# Binding to RuvC: Questions on a Designed Minibinder

The target is the crossover junction endodeoxyribonuclease RuvC from an unclassified member of the Elusimicrobiota.

Target sequence: MIILGVDPGFGITGYGLVECRPEDFSRPSLVEAGILKTPKDLPLGGRLLQIYDGLRKLICEFRPGAVAVEDIFSVHGFPRSAILIGHIRGTALLAAAQESVPVFSYYPLQVKKALIGNGNATKVQVQRMVQTVLGLDAPPRPDDLSDALAVALCHAGHLRIDRKLRTAGALEAGVRA
Starting binder, the first working design: MTLAEIVREAIADLSPAEQNRAALIVAAHRRGLDPSDPAFQAEFEYDEESGRYVSLRNGEKYDLEQFIALFERE

Structure prediction before any mutation:
């Protein structure tokens, strides 16, 4: 299964594609990572269209089994940047829905706990963990790639646990006494 | 085997953090939900400091086995 991780960002949206085999979710491999950058002087609708088209193209080309997106719900008061990030998340949701790909959302705290076991992990600690887990020679750059890969790896951990539970019969119809 | 026994055997080799994720996956599944769903998060919370699950309705606290047992029978 391929997982598309998305880090919505104003001006730059990061993406990371990782592959996990059903028999070994503990050994994810990097498929591709990059950024979707939009010009600042483009009208908002044009910027969203470029991001949507980019995400749609990735989904059609790589056929991911899931899209993992970082969640922004922790922001109260809705500052302008959070509203823009919400619009970008909307394009990811729409692009995935067009291809019937399920979307999973993770708060930054959840990603840090899943990867490192510590919700207060620094950006550098996250980058190093992503590098280690994927077996990369250098930390992913730019930093937006690390965040996108981190959310994809967080979802890989969910799939690993979900698989173990299904194999044990813990997620099927009724438990037999 | 009870649901709690099935879950415990399935996740025995996982870290404590991963065991917590597993418990939340099972509980949410019994509600027809994903663990990240706001509807599920309104009912239950995991307290990392105590390592216990908290019912937000009444404040009751459960360890992992007790928590899973809540979902064994309706």
């Amino acid at each position: 299964m391929i997982i598309l991780g998305v880090d919505p960002g104003f001006g730059i949206t990061g993406y990371g594609l990782v592959e996990c085999r059903p028999e070994d979710f503990s050994r994810p491999s990097l498929v591709e990572a990059g950024i979707l950058k939009t010009p600042k002087d483009l009208p908002l609708g044009g910027r969203l269209l470029q991001i949507y088209d980019g995400l749609r193209k990735l989904i059609c080309e790589f056929r991911p089994g899931a899209v993992a997106v970082e969640d922004i719900f922790s922001v109260h008061g809705f500052p302008r940047s959070a509203i823009l990030i919400g619009h970008i998340r909307g394009t990811a949701l729409l692009a995935a829905a067009q291809e019937s790909v399920p979307v999973f959302s993770y708060y930054p705290l959840q990603v840090k706990k899943a990867l490192i076991g510590n919700g207060n992990a620094t950006k550098v600690q996250v980058q190093r963990m992503v590098q280690t887990v994927l077996g990369l020679d250098a930390p992913p750059r730019p930093d937006d790639l690390s965040d996108a890969l981190a959310v994809a790896l967080c979802h890989a951990g969910h799939l690993r646990i979900d698989r173990k539970l299904r194999t044990a019969g813990a997620l099927e119809a009724g438990v037999r006494a | 085997m009870t649901l709690a026994e099935i879950v415990r055997e399935a996740i025995a080799d996982l870290s404590p953090a991963e065991q917590n994720r597993a418990a939340l996956i099972v509980a949410a599944h019994r509600r027809g939900l994903d663990p990240s769903d706001p509807a599920f998060q309104a009912e239950f919370e995991y307290d990392e400091e105590s390592g216990r699950y908290v019912s937000l309705r009444n404040g009751e606290k459960y360890d992992l086995e007790q928590f899973i047992a809540l979902f064994e029978r309706e």

The structures and binding effects described here are all computed predictions; none of them has been measured.

## Helix 2 facing Arg160 and His158

Might the E18R variant, made from the starting design, be expected to bind the target more poorly? Yes, much poorer binding is expected, so the mutation is dropped. In the working design, the binder's Glu18, on helix 2, forms a salt bridge with the target's Arg160 and rests against its Ile161. The model gives the binder's Arg18 no trustworthy placement, so its new contacts can't be read. A likely reason is charge: arginine puts a positive group where a negative one was paired with Arg160.

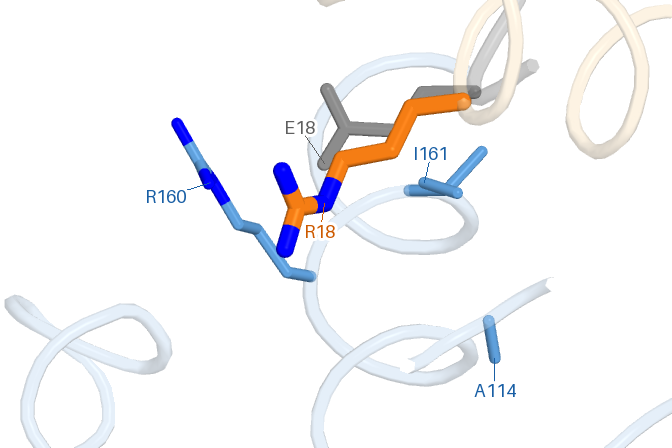
Close-up of E18R, with the old side chain in gray, the new one in orange, and the target's Ala114, Arg160 and Ile161 in blue. Dashes in these pictures mark polar contacts in a single prediction; the text goes by what most predictions agree on, which may be fewer bonds.

Any binding penalty from M1A and A22S, made together? Yes, a large one is predicted, and the working design stays as it was. The binder's Met1, in the loop at the start of the chain, has no steady contact with the target. Its Ala22, on helix 2, packs against the target's Leu165. The variant has no reliable pose. Serine's polar hydroxyl may suit the greasy Leu165 less well than alanine does, but the pair doesn't show which mutation does the harm.

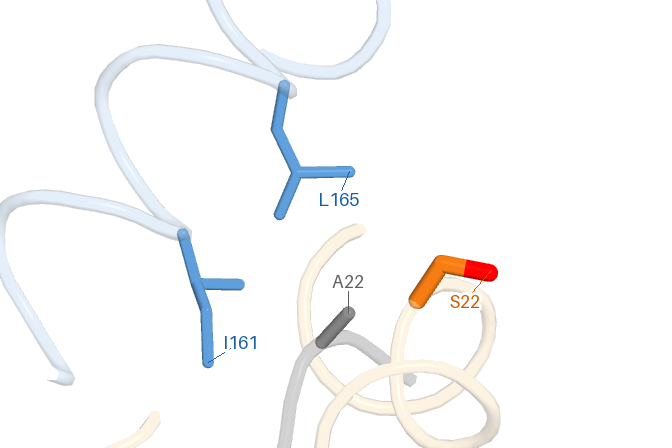
Close-up of A22S, laid onto the earlier design's pose, with the target's Ile161 and Leu165.

State how R21F and Q41R together alter the interaction between the binder and the target. The interaction is predicted to be enhanced, and both mutations are carried forward. On helix 2, the binder's Arg21 hydrogen-bonds to the backbone of the target's Cys154 and touches His158 and Ile161; Phe21 keeps only the His158 contact. On helix 3, Gln41 hardly reaches the target, whereas Arg41 forms a salt bridge with the target's Asp71, hydrogen bonds to Tyr107, Gln110 and the backbone of Ser105, and packs on Tyr107. Arginine's length and positive charge plausibly account for those new contacts, though the gain can't be assigned to either mutation alone.

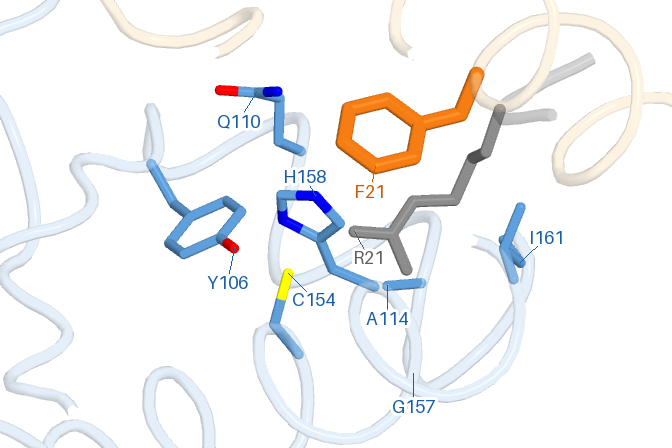
Close-up of R21F, with the target's Tyr106, Gln110, Ala114, Cys154, Gly157, His158 and Ile161.

## Helix 1 and the middle of helix 2

Can you tell me whether I11L with E18Q improves or worsens binding to the target? It worsens it, by a wide margin in the prediction, so neither mutation is kept. The binder's Ile11, on helix 1, only grazes the target's Lys164 and Leu165, and Leu11 grazes Leu165 alone. On helix 2, Gln18 still packs on the target's Ile161 but loses the salt bridge to Arg160. Glutamine is neutral, which probably explains the lost bridge, but the effect of I11L can't be separated from it.

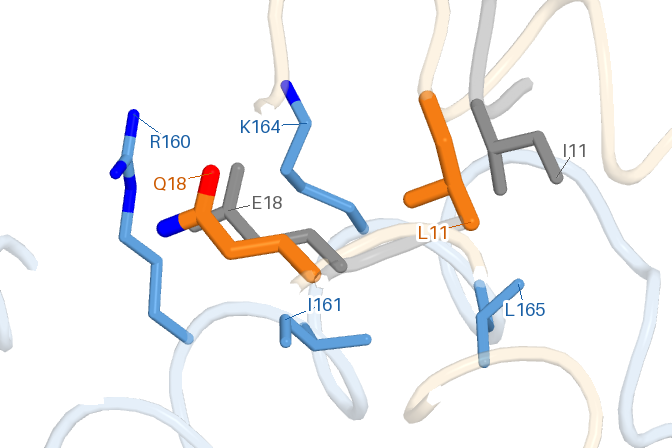
Close-up of I11L and E18Q, with the target's Arg160, Ile161, Lys164 and Leu165.

Might a variant carrying L3Y and F21L be expected to bind the target more poorly? Yes, far poorer binding is predicted, and the working design is unchanged. On helix 1, the binder's Leu3 packs on the target's Ala170; Tyr3 keeps that contact and adds a hydrogen bond to the same residue's backbone. On helix 2, Leu21 holds on to the target's His158 and also reaches Ile161. Nothing is lost at either position, so the contacts do not explain this result.

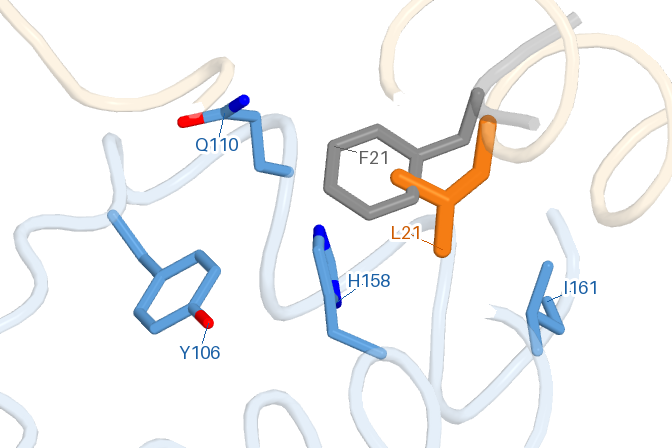
Close-up of F21L, with the target's Tyr106, Gln110, His158 and Ile161.

## The end of helix 2 near Glu172

Any binding penalty from H29D? None; it's a predicted bonus, and Asp29 joins the working design. The binder's His29, on helix 2, packs on the target's Leu171 and hydrogen-bonds to its backbone. Asp29 keeps the packing and hydrogen-bonds to the backbone of the target's Glu172 instead, although it sits close to that residue's like charge. Nearby, the binder's Arg30 now hydrogen-bonds to the backbone of the target's Ala170, and its Arg73 forms a salt bridge with Glu172. These positive neighbors may offset the crowding of two acids.

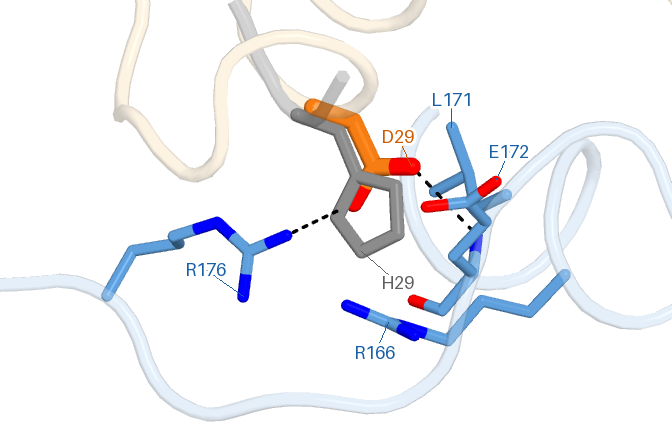
Close-up of H29D, with the target's Arg166, Leu171, Glu172 and Arg176.

State how I11R and R73K together alter the interaction between the binder and the target. The interaction is predicted to be greatly diminished, and both are set aside. The binder's Ile11, on helix 1, lightly touches the target's Leu165, while its Arg73, in the C-terminal loop, pairs with the target's Glu172. The variant has no dependable pose. Lysine keeps the positive charge at position 73, so one suspect is the new charge that Arg11 brings beside greasy Leu165, but the pair leaves this open.

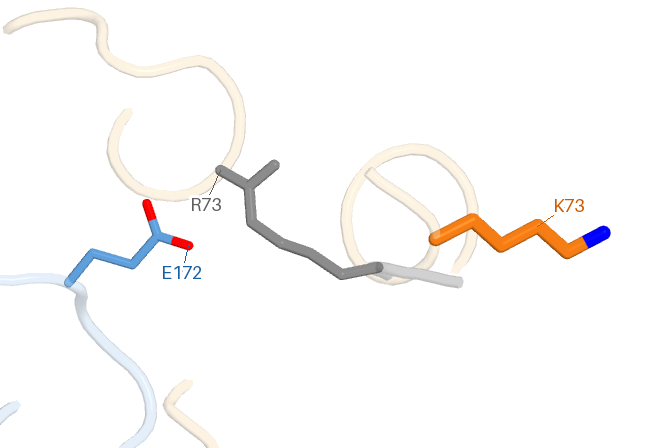
Close-up of R73K, laid onto the earlier design's pose, with the target's Glu172.

## Across both helices and into the loops

Can you tell me whether I6F with E18S improves or worsens binding to the target? The prediction is that it worsens it severely, so the working design stands. The binder's Ile6, on helix 1, packs on the target's Ala168 and Ala170, and its Glu18, on helix 2, holds the salt bridge to Arg160 and touches Ile161. No confident placement emerges for the new side chains. Serine is short and uncharged, so it can't replace the ionic pairing with Arg160; whether the bulk of Phe6 also hurts is not separable here.

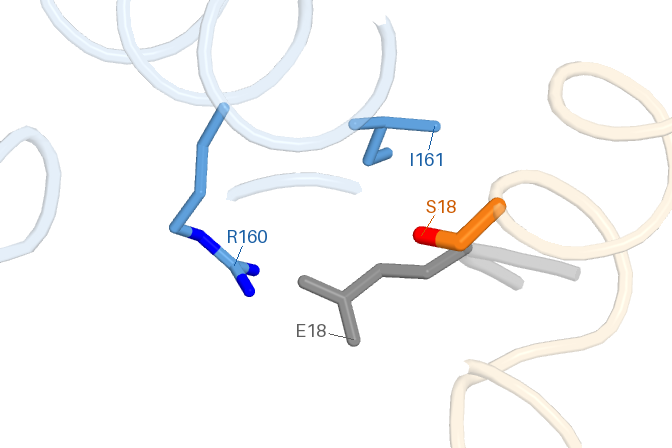
Close-up of E18S, laid onto the earlier design's pose, with the target's Arg160 and Ile161.

Might the variant with V26W and L33D be expected to bind the target more poorly? Yes, much more poorly according to the prediction, and it is not adopted. The binder's Val26, on helix 2, packs on the target's Leu165. Its Leu33, in the loop after that helix, has no steady contact with the target. The modelled pose is too uncertain to read. Tryptophan is far larger than valine and may not fit the same space, though L33D could also be to blame.

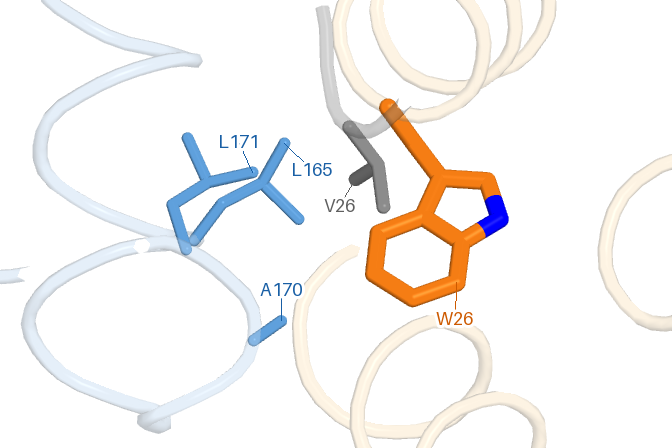
Close-up of V26W, with the target's Leu165, Ala170 and Leu171.

Any binding penalty from L33P and E48V? Yes, a heavy one is predicted, and neither mutation is retained. Leu33 again starts without a steady contact. The binder's Glu48, in a loop, forms a salt bridge with the target's Lys113 and packs on Leu109 and Lys113. The variant's pose can't be trusted. Valine has no charge to pair with Lys113, a plausible part of the loss, but L33P comes with it and the two effects can't be divided.

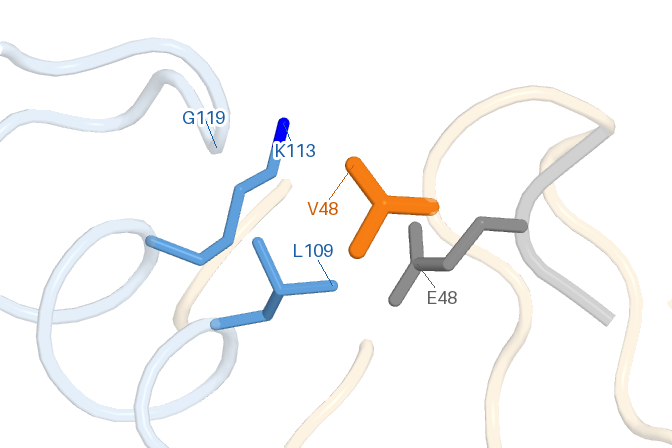
Close-up of E48V, with the target's Leu109, Lys113 and Gly119.

## From Glu172 to Tyr107

State how D29N and R41Q together alter the interaction between the binder and the target. The interaction is predicted to be diminished, plainly but not drastically, so Asp29 and Arg41 stay. On helix 2, Asn29 keeps the packing on the target's Leu171 and the hydrogen bond to the backbone of Glu172. On helix 3, Gln41 loses everything Arg41 had: the salt bridge to the target's Asp71 and the contacts with Ser105, Tyr107 and Gln110. The binder's Arg73 also lets go of Glu172. The missing positive charge at position 41 is the likelier cause, though this is not isolated.

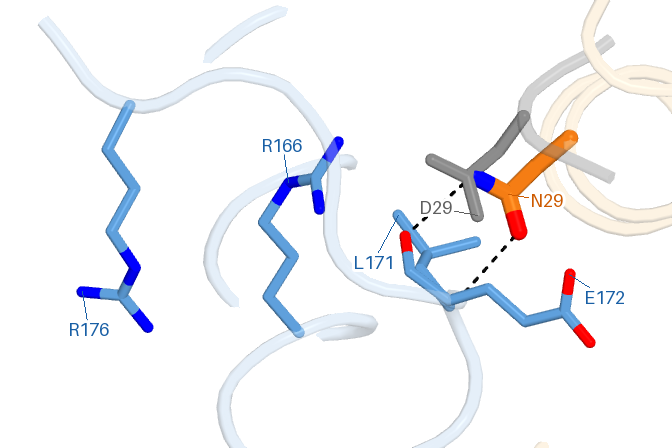
Close-up of D29N, with the target's Arg166, Leu171, Glu172 and Arg176.

Can you tell me whether L3R with F21Y improves or worsens binding to the target? It is predicted to worsen it considerably, and the working design is kept. On helix 1, Arg3 gains a salt bridge with the target's Glu172 and a hydrogen bond to the backbone of Ala170, but loses Leu3's packing on Ala170. On helix 2, Tyr21 still packs on the target's His158 and adds a hydrogen bond to it. Elsewhere, the binder's Leu14, Arg30 and Arg41 each lose a contact. Swapping a greasy side chain for a charged one at position 3 may cost more than the new bonds return.

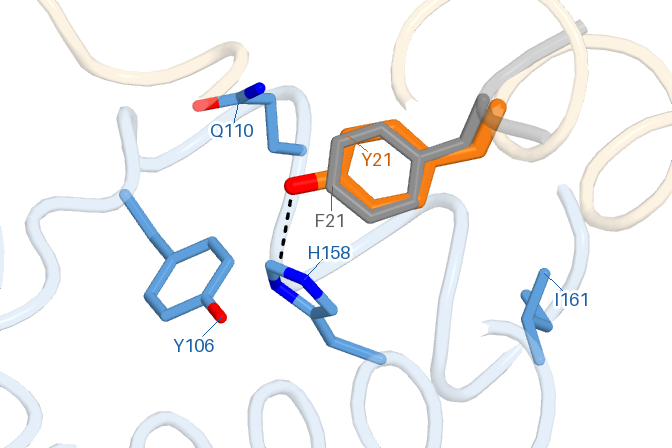
Close-up of F21Y, with the target's Tyr106, Gln110, His158 and Ile161.

Might L3M and R30N, combined in one variant, be expected to bind the target more poorly? Yes, a large loss is predicted, and both are left out. Met3, on helix 1, still packs on the target's Ala170. On helix 2, the binder's Arg30 has a salt bridge with the target's Glu172, packs on it, and hydrogen-bonds to the backbone of Ala170; Asn30 has no steady contact at all. Asparagine is shorter and uncharged, which fits that loss, although L3M may contribute.

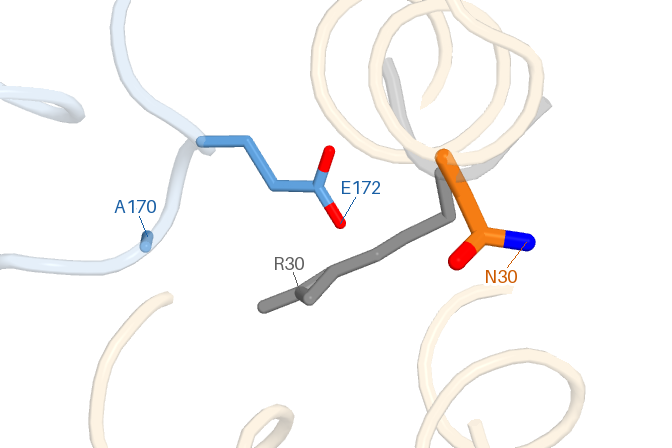
Close-up of R30N, with the target's Ala170 and Glu172.

Any binding penalty from I11L and L33V? Yes, and a large one by prediction, so neither is carried forward. Leu11, on helix 1, brushes the target's Leu165 just as Ile11 does, and position 33, in the loop after helix 2, has no steady contact before or after. The one recorded loss is the binder's Leu14 leaving the target's Ile161. That seems too little to explain so large a drop.

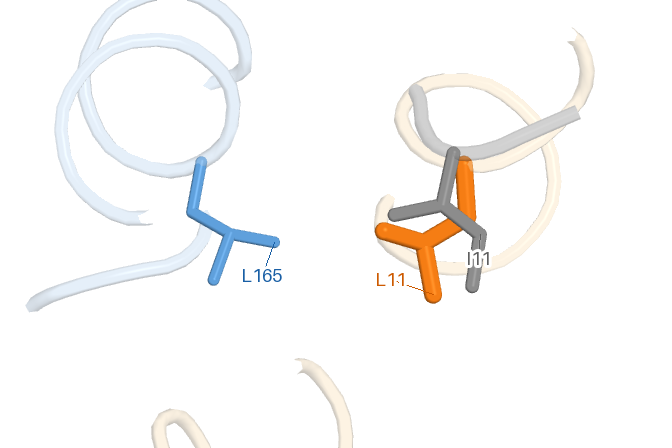
Close-up of I11L, with the target's Leu165.

## The Lys113 side

State how A17D and E45R together alter the interaction between the binder and the target. The interaction is predicted to be enhanced, and both mutations enter the working design. The binder's Ala17, on helix 2, packs on the target's Lys113; Asp17 keeps that contact and adds a salt bridge. Position 45, on the binder's strand, has no steady contact with either side chain. The new pairing of opposite charges at Lys113 is the likelier source of the gain, but E45R is not tested alone.

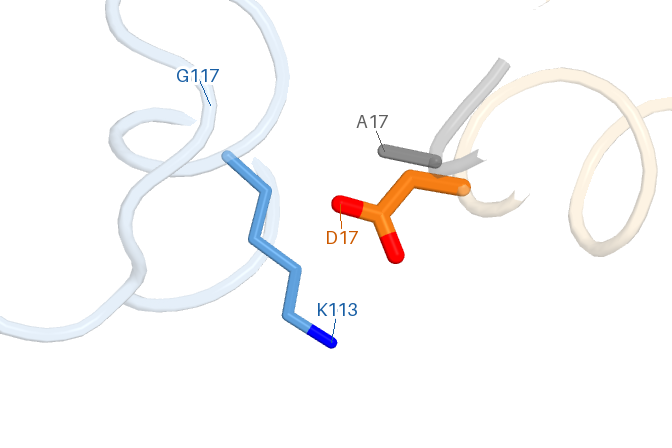
Close-up of A17D, with the target's Lys113 and Gly117.

## The Ser105 loop and the C-terminus

Can you tell me whether I11T with S36T improves or worsens binding to the target? Neither; the prediction looks neutral, and the working design is kept. Thr11, on helix 1, grazes the target's Leu165 much as Ile11 does. In the loop after helix 2, the binder's Ser36 packs on the target's Ser105 and hydrogen-bonds to its backbone; Thr36 loses that bond but packs on both Ser105 and Tyr106. The extra packing may make up for the lost bond.

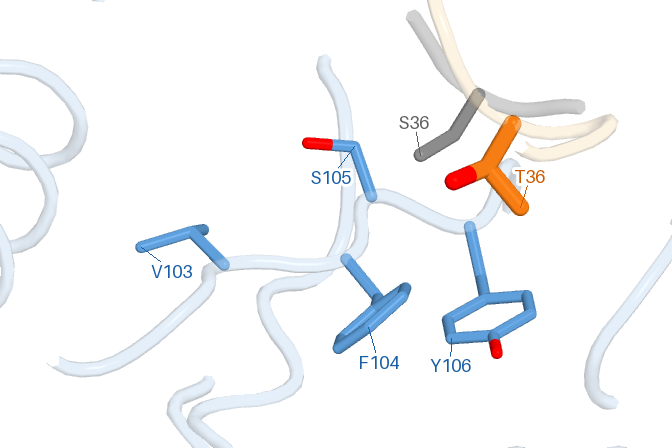
Close-up of S36T in the variant that also carries I11T, with the target's Val103, Phe104, Ser105 and Tyr106.

Might the variant with S36T alone be expected to bind the target more poorly? No; binding should be similar, and Ser36 remains in the working design. The exchange is the same one: the hydrogen bond to the backbone of the target's Ser105 goes, and packing on Tyr106 arrives. Threonine's added methyl group plausibly helps with that packing.

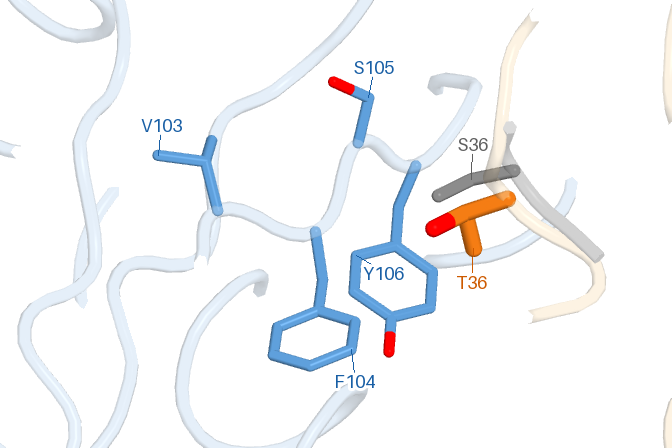
Close-up of S36T as a single mutation, with the target's Val103, Phe104, Ser105 and Tyr106.

Any binding penalty from E74A? None is predicted, and no bonus either, so the working design is unchanged. The binder's Glu74 is the last residue of the chain, in a loop, and neither it nor Ala74 has a steady contact with the target. With no partner to lose, removing the charge probably matters little.

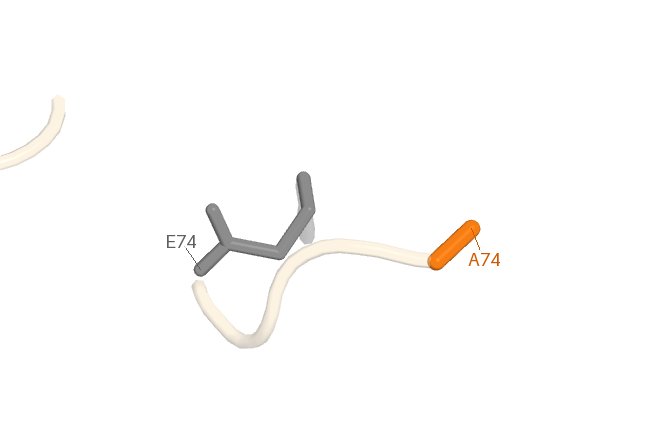
Close-up of E74A, with the old binder laid onto the new pose and no target residue close enough to be drawn.

## What this target wants from a binder

The best design overall carries A17D, R21F, H29D, Q41R and E45R, and is predicted to bind far better than the starting design.

Final binder: MTLAEIVREAIADLSPDEQNFAALIVAADRRGLDPSDPAFRAEFRYDEESGRYVSLRNGEKYDLEQFIALFERE

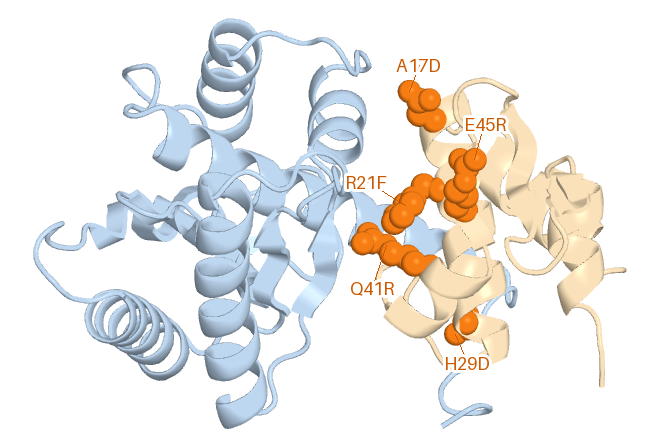
The whole final complex, with the target in pale blue, the binder in pale orange, and the side chains that differ from the start as orange spheres.

The predictions favor matching charges along helix 2 and its neighbors. Position 18 wants an acid facing the target's Arg160: arginine alone is predicted to do great harm, and glutamine and serine fare badly in pairs. Acids at 17 and 48 suit Lys113, and arginines at 30 and 41 suit Glu172 and Asp71, though each of these rests on paired mutations. At 29, aspartate is favored over histidine on its own evidence.

Between the charges, the interface wants greasy side chains of modest size. Leu3, Ile6, Ala22 and Val26 pack around Leu165, Ala168 and Ala170, and every variant that changes one of them is predicted to do much worse, always with a second mutation present. Phe21 packs on His158, but its replacements were tried only alongside changes at Leu3, so its own worth is unsettled.

Some positions call for caution or allow freedom. Leu11 and Arg11 appear only in variants with large predicted losses, while Thr11 looks tolerated. Leu33 touches nothing steadily, yet all three variants that change it do badly, for reasons the contacts don't show. Serine and threonine look interchangeable at 36, as do glutamate and alanine at 74. Above all, the predictions advise against placing a positive charge opposite Arg160, or giving up a charged partner of Lys113, Glu172 or Asp71 without a replacement.